The surface our binder covers is mostly helical, with a few loops at its edges, and it mixes leucines and aromatic rings with charged side chains. It belongs to a HEPN domain-containing protein from Actinomycetes, shown here as what may be a single domain. All the structures and binding effects that follow come from calculation, with nothing measured at the bench.

Here is the target: MVLQVGVRALQKRRDQLRDSAESVDSDDALGDVATVCLLLFYAAECGLKERLLVRQGRRDSAAMEATHDLRKLAKELRLPRVMGARLDRLQSCRMNPPMRGSVALADLHQAWRYGAKLDSADEKEAQEALRALISWCEQD

And here is the starting minibinder, 64 residues long: MITAEQVRKLGDADNFKNEEERREVLHAALRQFASDMFEGPGQDDDSDAKQVFKLLKSLAREAR

Structure prediction before any mutation:
């Protein structure tokens, strides 16, 4: 049986992950952007899934629970076009040497979990977009 | 999920050849903790988890 996560649990995880990201980010001595971004990624995912459950009247989708594709979740929620375009630009975040290639938004959590070094401009844009998504989830 | 015992072992500088290696291990532990927060049972009243997070941050700061 697949364990289903309810609206209140998703809201609590979103807030806990966001607060933890801010705690790491406010401590300049840590200097670990990957940890901040990973926490923000999971916070945004929880927020988007929570908003989708509320909008759908709490009917669960197995594909939704199994997905880290924030772009897909955002499209289902019909986020503002400006934010959608922002997420579109994140579909190919460049990796820094010695790694080569790029990472899609849906896979960024894995890249950050393992400490992959990303292009600093792409990483900054991803962080800002994640913060914007979290804020949108909290106010909508 | 990372435990307090694992965090104490991470704090022992003698286990590492240099501070860069120690820093990399501690930052990896912080990222693992983030994954545990996302996938775990929740953080309702678990003060031990908050203490583990605080200790990890402190050790990672020292290893900087």
């Amino acid at each position: 049986m697949v364990l289903q996560v309810g609206v209140r649990a998703l809201q609590k995880r979103r807030d806990q992950l966001r607060d933890s990201a801010e705690s790491v980010d406010s401590d300049d001595a840590l200097g670990d952007v990957a940890t901040v971004c990973l926490l923000l990624f999971y916070a945004a995912e929880c927020g988007l899934k929570e908003r989708l459950l509320v909008r759908q009247g709490r009917r669960d989708s197995a594909a939704m629970e199994a997905t880290h594709d924030l772009r897909k979740l955002a499209k289902e929620l019909r986020l503002p076009r400006v934010m959608g375009a922002r997420l579109d630009r994140l579909q190919s975040c460049r990796m820094n040497p010695p790694m080569r290639g790029s990472v899609a938004l849906a896979d960024l959590h894995q890249a950050w979990r393992y400490g992959a070094k990303l292009d600093s401009a792409d990483e900054k844009e991803a962080q800002e977009a994640l913060r914007a998504l979290i804020s949108w989830c909290e106010q909508d | 999920m990372i435990t307090a015992e694992q965090v104490r072992k991470l704090g022992d500088a003698d286990n590492f050849k240099n501070e860069e290696e120690r820093r990399e291990v501690l930052h990896a532990a912080l990222r693992q903790f983030a994954s545990d927060m996302f996938e775990g049972p929740g953080q309702d009243d678990d003060s031990d988890a908050k203490q583990v997070f605080k200790l990890l941050k402190s050790l990672a700061r020292e290893a900087r």

Each mutant makes one edit to the running best, which at first is this starting design.

## Mutant 1: R31→L

We begin in the binder's second helix, with R31→L. The starting design has no reliable pose, so we cannot say what the arginine touches. The result is a predicted loss. The mutant is not placed with confidence either, which leaves the cause open.

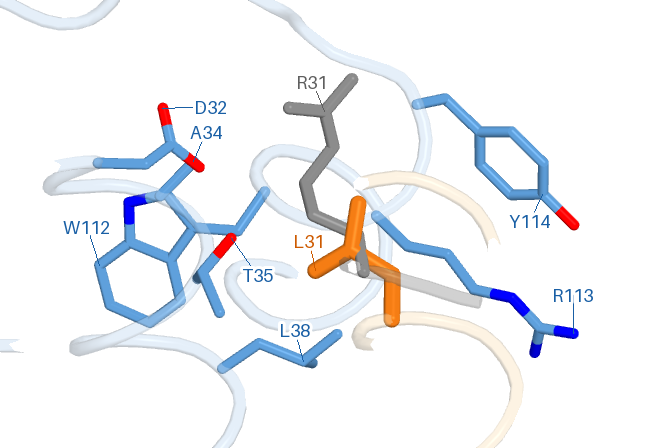
R31→L near target D32, T35, L38 and R113, with the old side chain gray, the new one orange and target residues blue. The close-ups each come from a single predicted structure, whose polar contacts are dashed; a bond that most other predictions lack is treated as absent in the text.

## Mutant 2: A34→E

On the same helix, A34→E gives an acid to a small residue whose partners are still unknown. It scores below the running best. The pose remains uncertain, so no contact explains why.

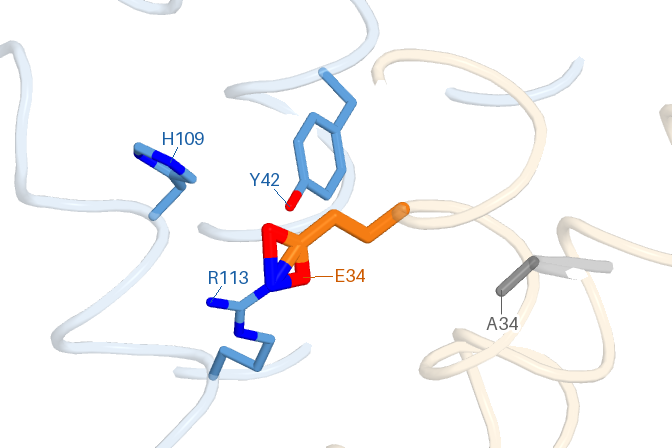
A34→E near target Y42, H109 and R113, with the old binder laid onto the new pose.

## Mutant 3: F38→H

F38→H puts a more polar ring in the second helix, again with no trustworthy contacts to start from. Predicted binding is about level, and the docking stays unsettled.

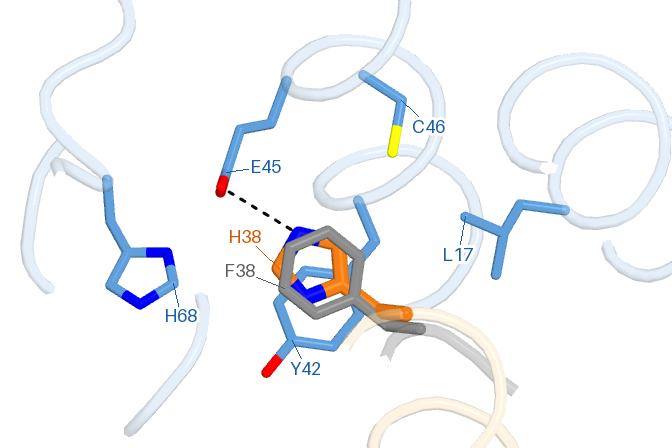
F38→H with target L17, Y42, E45, C46 and H68.

## Mutant 4: F53→Y

Over in the third helix, F53→Y adds a hydroxyl to a ring we cannot yet place. This is predicted to diminish binding. Without a dependable pose, the reason is unclear.

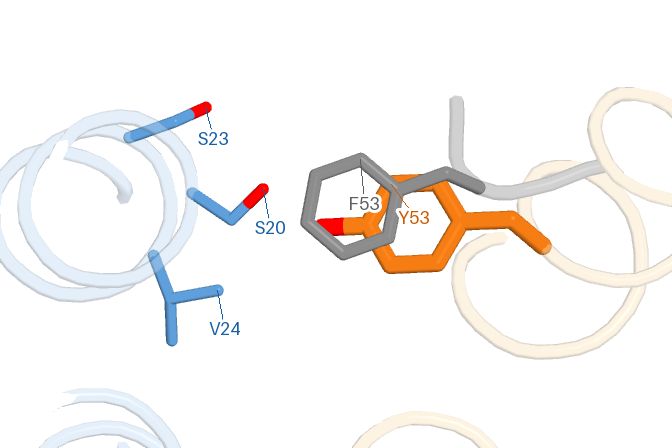
F53→Y with target S20, S23 and V24.

## Mutant 5: H27→W

H27→W enlarges a second-helix residue that likewise has no established partners. We get a predicted gain, and the mutant becomes the running best. A credible pose now appears, with the tryptophan against target V24, D32 and T35. Its broad ring probably buries enough surface to anchor the helix.

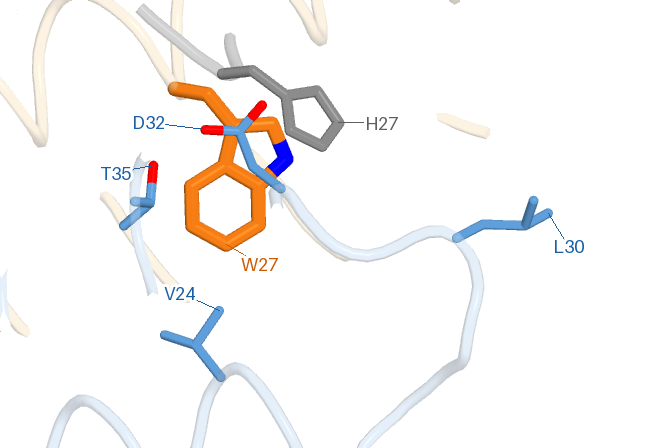
H27→W with target V24, L30, D32 and T35.

## Mutant 6: A34→L

With W27 carried forward, we try A34→L, where the binder's alanine grazes target L39 and Y42. The mutant scores below the running best. The pose turns unreliable again. Since glutamate also cost something here, there may be room only for a small side chain.

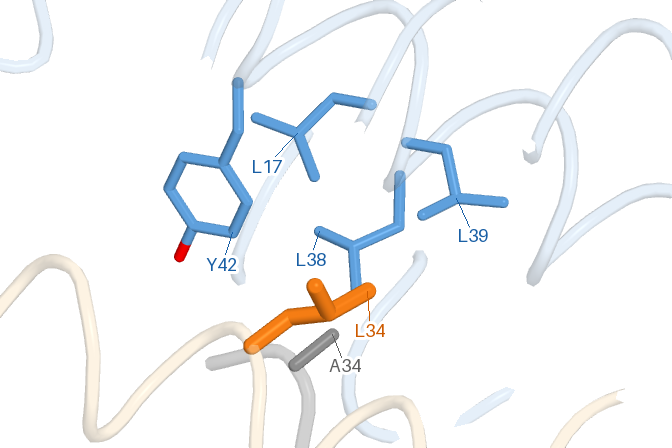
A34→L with target L17, L38, L39 and Y42.

## Mutant 7: P41→I

P41→I changes the loop after the second helix, where the proline's backbone hydrogen-bonds to target R13. The predicted gain is large, and this is our new running best.

The isoleucine lies against target A9, L10 and R13, plausibly covering a greasy patch that proline left unused. Elsewhere, binder A34 settles onto target L38 and L39, and binder R31 onto G115. Against that, R31 gives up its hydrogen bond to the target's W112 backbone, and binder S35 loses its hydrogen bond to Y42 and its packing on R113.

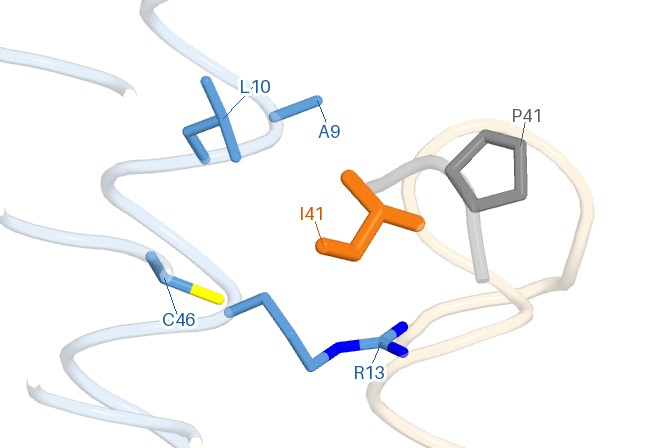
P41→I with target A9, L10, R13 and C46, the old binder laid onto the new pose.

## Mutant 8: Q32→E

Now carrying W27 and I41, we make Q32→E at a second-helix glutamine that only brushes target R113. A large predicted loss follows, and no convincing pose survives. We might have expected an acid to suit a neighbouring arginine, and the contacts do not tell us why it fares so poorly.

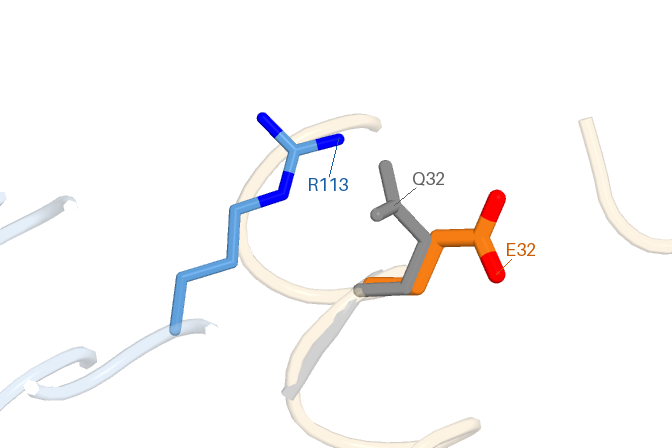
Q32→E beside target R113.

## Mutant 9: S35→A

One turn along, S35→A removes the hydroxyl from a serine that rests on target Y42 and hydrogen-bonds to R113. This scores far below the running best.

The alanine merely packs against R113. Binder W27 reaches target L30 and binder Q32 bonds to R113, but binder R31, D46 and K57 lose links to target G115, R13 and S23, respectively. The hydroxyl may help hold the whole binder in register.

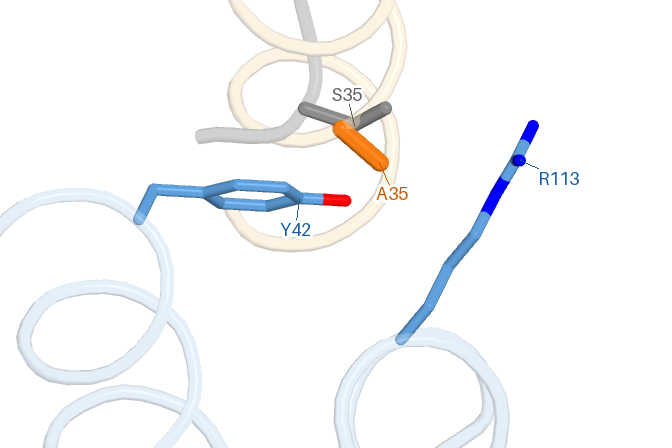
S35→A with target Y42 and R113.

## Mutant 10: D44→L

Back in the binder's loop, D44→L replaces an aspartate that forms a salt bridge with target R13. Predicted binding hardly moves, so the running best stands. The leucine's backbone hydrogen-bonds to R13 instead. Binder R31 and Q32 gain hydrogen bonds while R31 and K57 shed other contacts, and these shifts may cancel out.

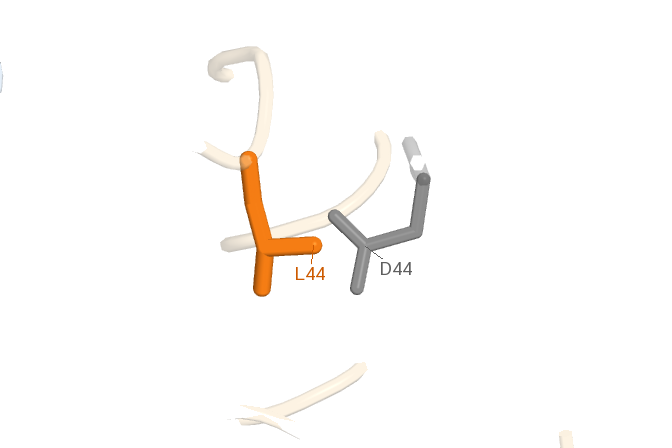
D44→L, with the old binder laid onto the new pose and no target residue close enough to draw.

## Mutant 11: D46→V

D46→V removes a neighbouring acid, early in the third helix, which pairs with target R13 and hydrogen-bonds through its backbone to Q16. The edit is predicted to diminish binding sharply. The mutant cannot be docked with confidence. Perhaps this is the acid R13 depends on, though valine is also a poor helix former.

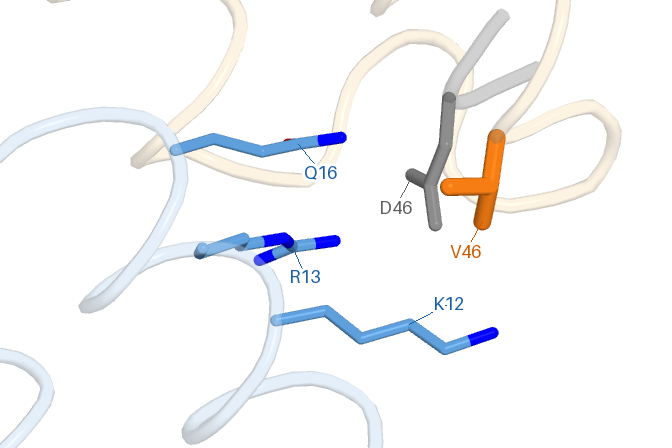
D46→V with target K12, R13 and Q16.

## Mutant 12: R31→W

We return to the second helix with R31→W. The arginine forms a salt bridge with target D32, hydrogen-bonds to the R113 backbone, and lies along target A34, T35, L38, R113 and G115. The predicted loss is large. No reliable pose remains, probably because a rigid, neutral ring cannot reproduce arginine's flexible reach and charged tip.

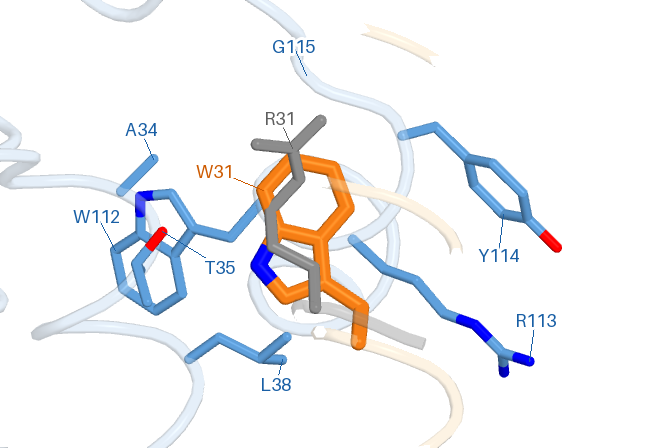
R31→W with target T35, L38, W112, R113 and G115.

## Mutant 13: Q32→N

Q32→N shortens the binder glutamine that skims target R113. It scores below the running best. Yet the asparagine hydrogen-bonds to R113, and binder S35 now packs there too. These contacts do not account for the outcome: an extra hydrogen bond need not improve a design.

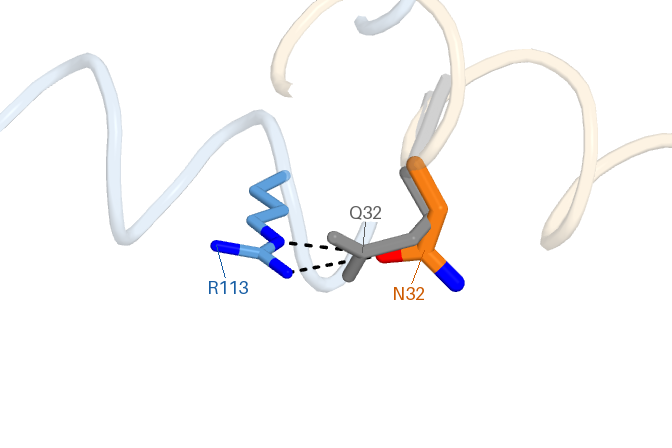
Q32→N beside target R113.

## Mutant 14: R31→T

R31→T puts a short, polar residue in place of the arginine spanning target D32 and the R113 backbone. This brings a steep predicted loss, and the pose becomes uncertain. Leucine, tryptophan and threonine all lack arginine's length and positive charge, which likely explains their shared result.

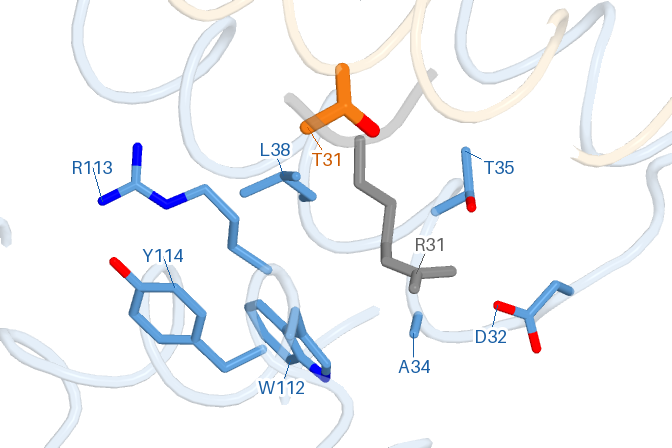
R31→T with target D32, T35, L38 and R113.

## Mutant 15: F53→N

In the third helix, F53→N replaces a ring that sits on target S20 and L39. The mutant scores well below the running best, with no dependable pose. Taken with the tyrosine result, this suggests that the site prefers a large, wholly nonpolar side chain.

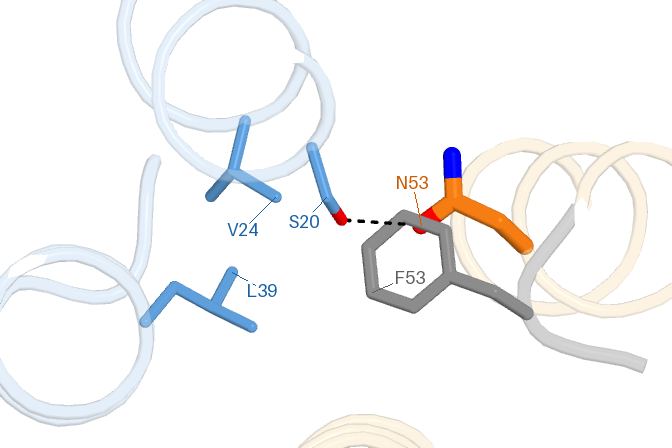
F53→N with target S20, V24 and L39.

## Mutant 16: G40→N

At the end of the second helix, G40→N adds a side chain to a glycine in glancing contact with target R13. The edit is predicted to boost binding, and it joins the running best. Asparagine also just grazes R13, while binder K57 stops packing on target S23. The contacts offer no explanation, though asparagine might steady the turn into the loop.

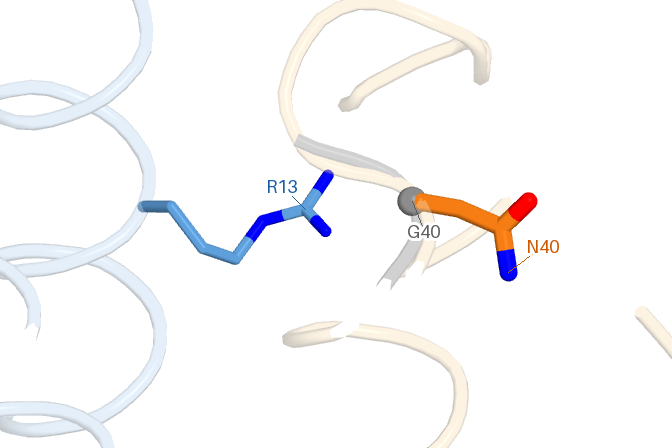
G40→N beside target R13.

## Mutant 17: S35→A

With N40 in place, we repeat S35→A, the serine still touching target Y42 and bonding to R113. We see a predicted loss, milder than before.

Alanine packs on both residues but cannot make the hydrogen bond, which again seems the likely cost. Binder K57 also loses its salt bridge to target D27. A new bridge from binder E39 to R113, and packing of W27 and K57 on target L30, apparently do not compensate.

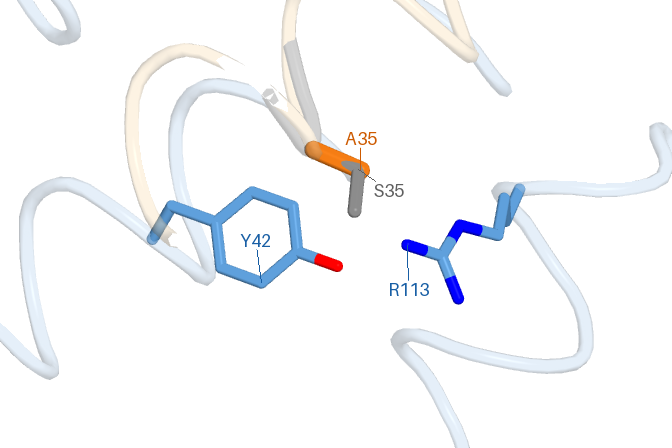
S35→A with target Y42 and R113.

## Mutant 18: D44→L

We also revisit D44→L, where the loop aspartate still pairs with target R13. The mutant scores about even with the running best and is not kept.

A backbone hydrogen bond again replaces the salt bridge, suggesting that this charge is dispensable. Binder R23 and W27 pick up target L30 and binder S35 packs on R113, while binder R31 and A34 lose packing.

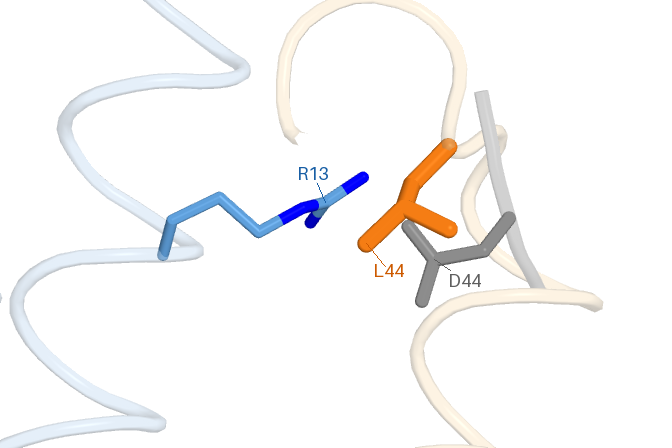
D44→L beside target R13.

## What this target wants

The best design overall is mutant 16, which combines H27→W, P41→I and G40→N. It scores far above the start and has a confidently predicted interface.

Its sequence is: MITAEQVRKLGDADNFKNEEERREVLWAALRQFASDMFENIGQDDDSDAKQVFKLLKSLAREAR

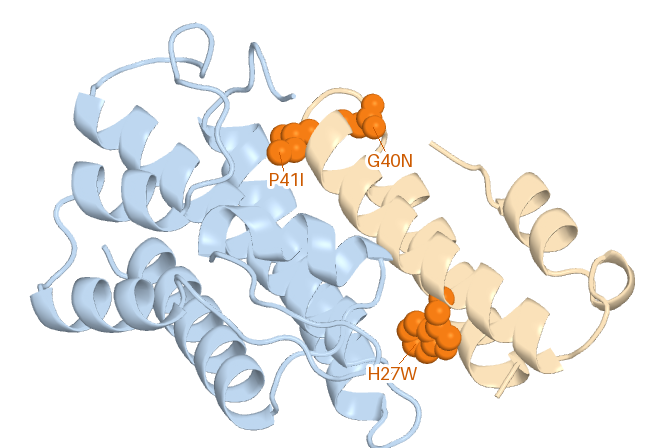
The final complex, with the target pale blue, the binder pale orange and side chains that differ from the start as orange spheres.

The predictions favor hydrophobic anchors at both ends of the binder's second helix: tryptophan at 27, against target V24, D32 and T35, and isoleucine at 41, against V5, A9, L10 and R13. Between them, they favor arginine at 31 for target D32 and the W112 and R113 backbone, a small residue at 34 facing L38 and L39, and serine at 35 for R113. Glutamine at 32 and asparagine at 40 are preferred, for reasons the contacts leave unclear.

On the third helix, the predictions favor aspartate at 46 for target R13, and phenylalanine at 53 over S20, V24 and L39. Binder L30, M37, K57, R61 and R64 also make modelled contacts but were never varied. Position 44 tolerates leucine, while F38, which lies against target Y42, E45, C46 and H68, was tested only before a reliable pose existed.

The changes to avoid, by these predictions, are removing the charge at 31 or 46, shortening the side chain or adding an acid at 32, enlarging 34, dropping the hydroxyl at 35, and making 53 more polar.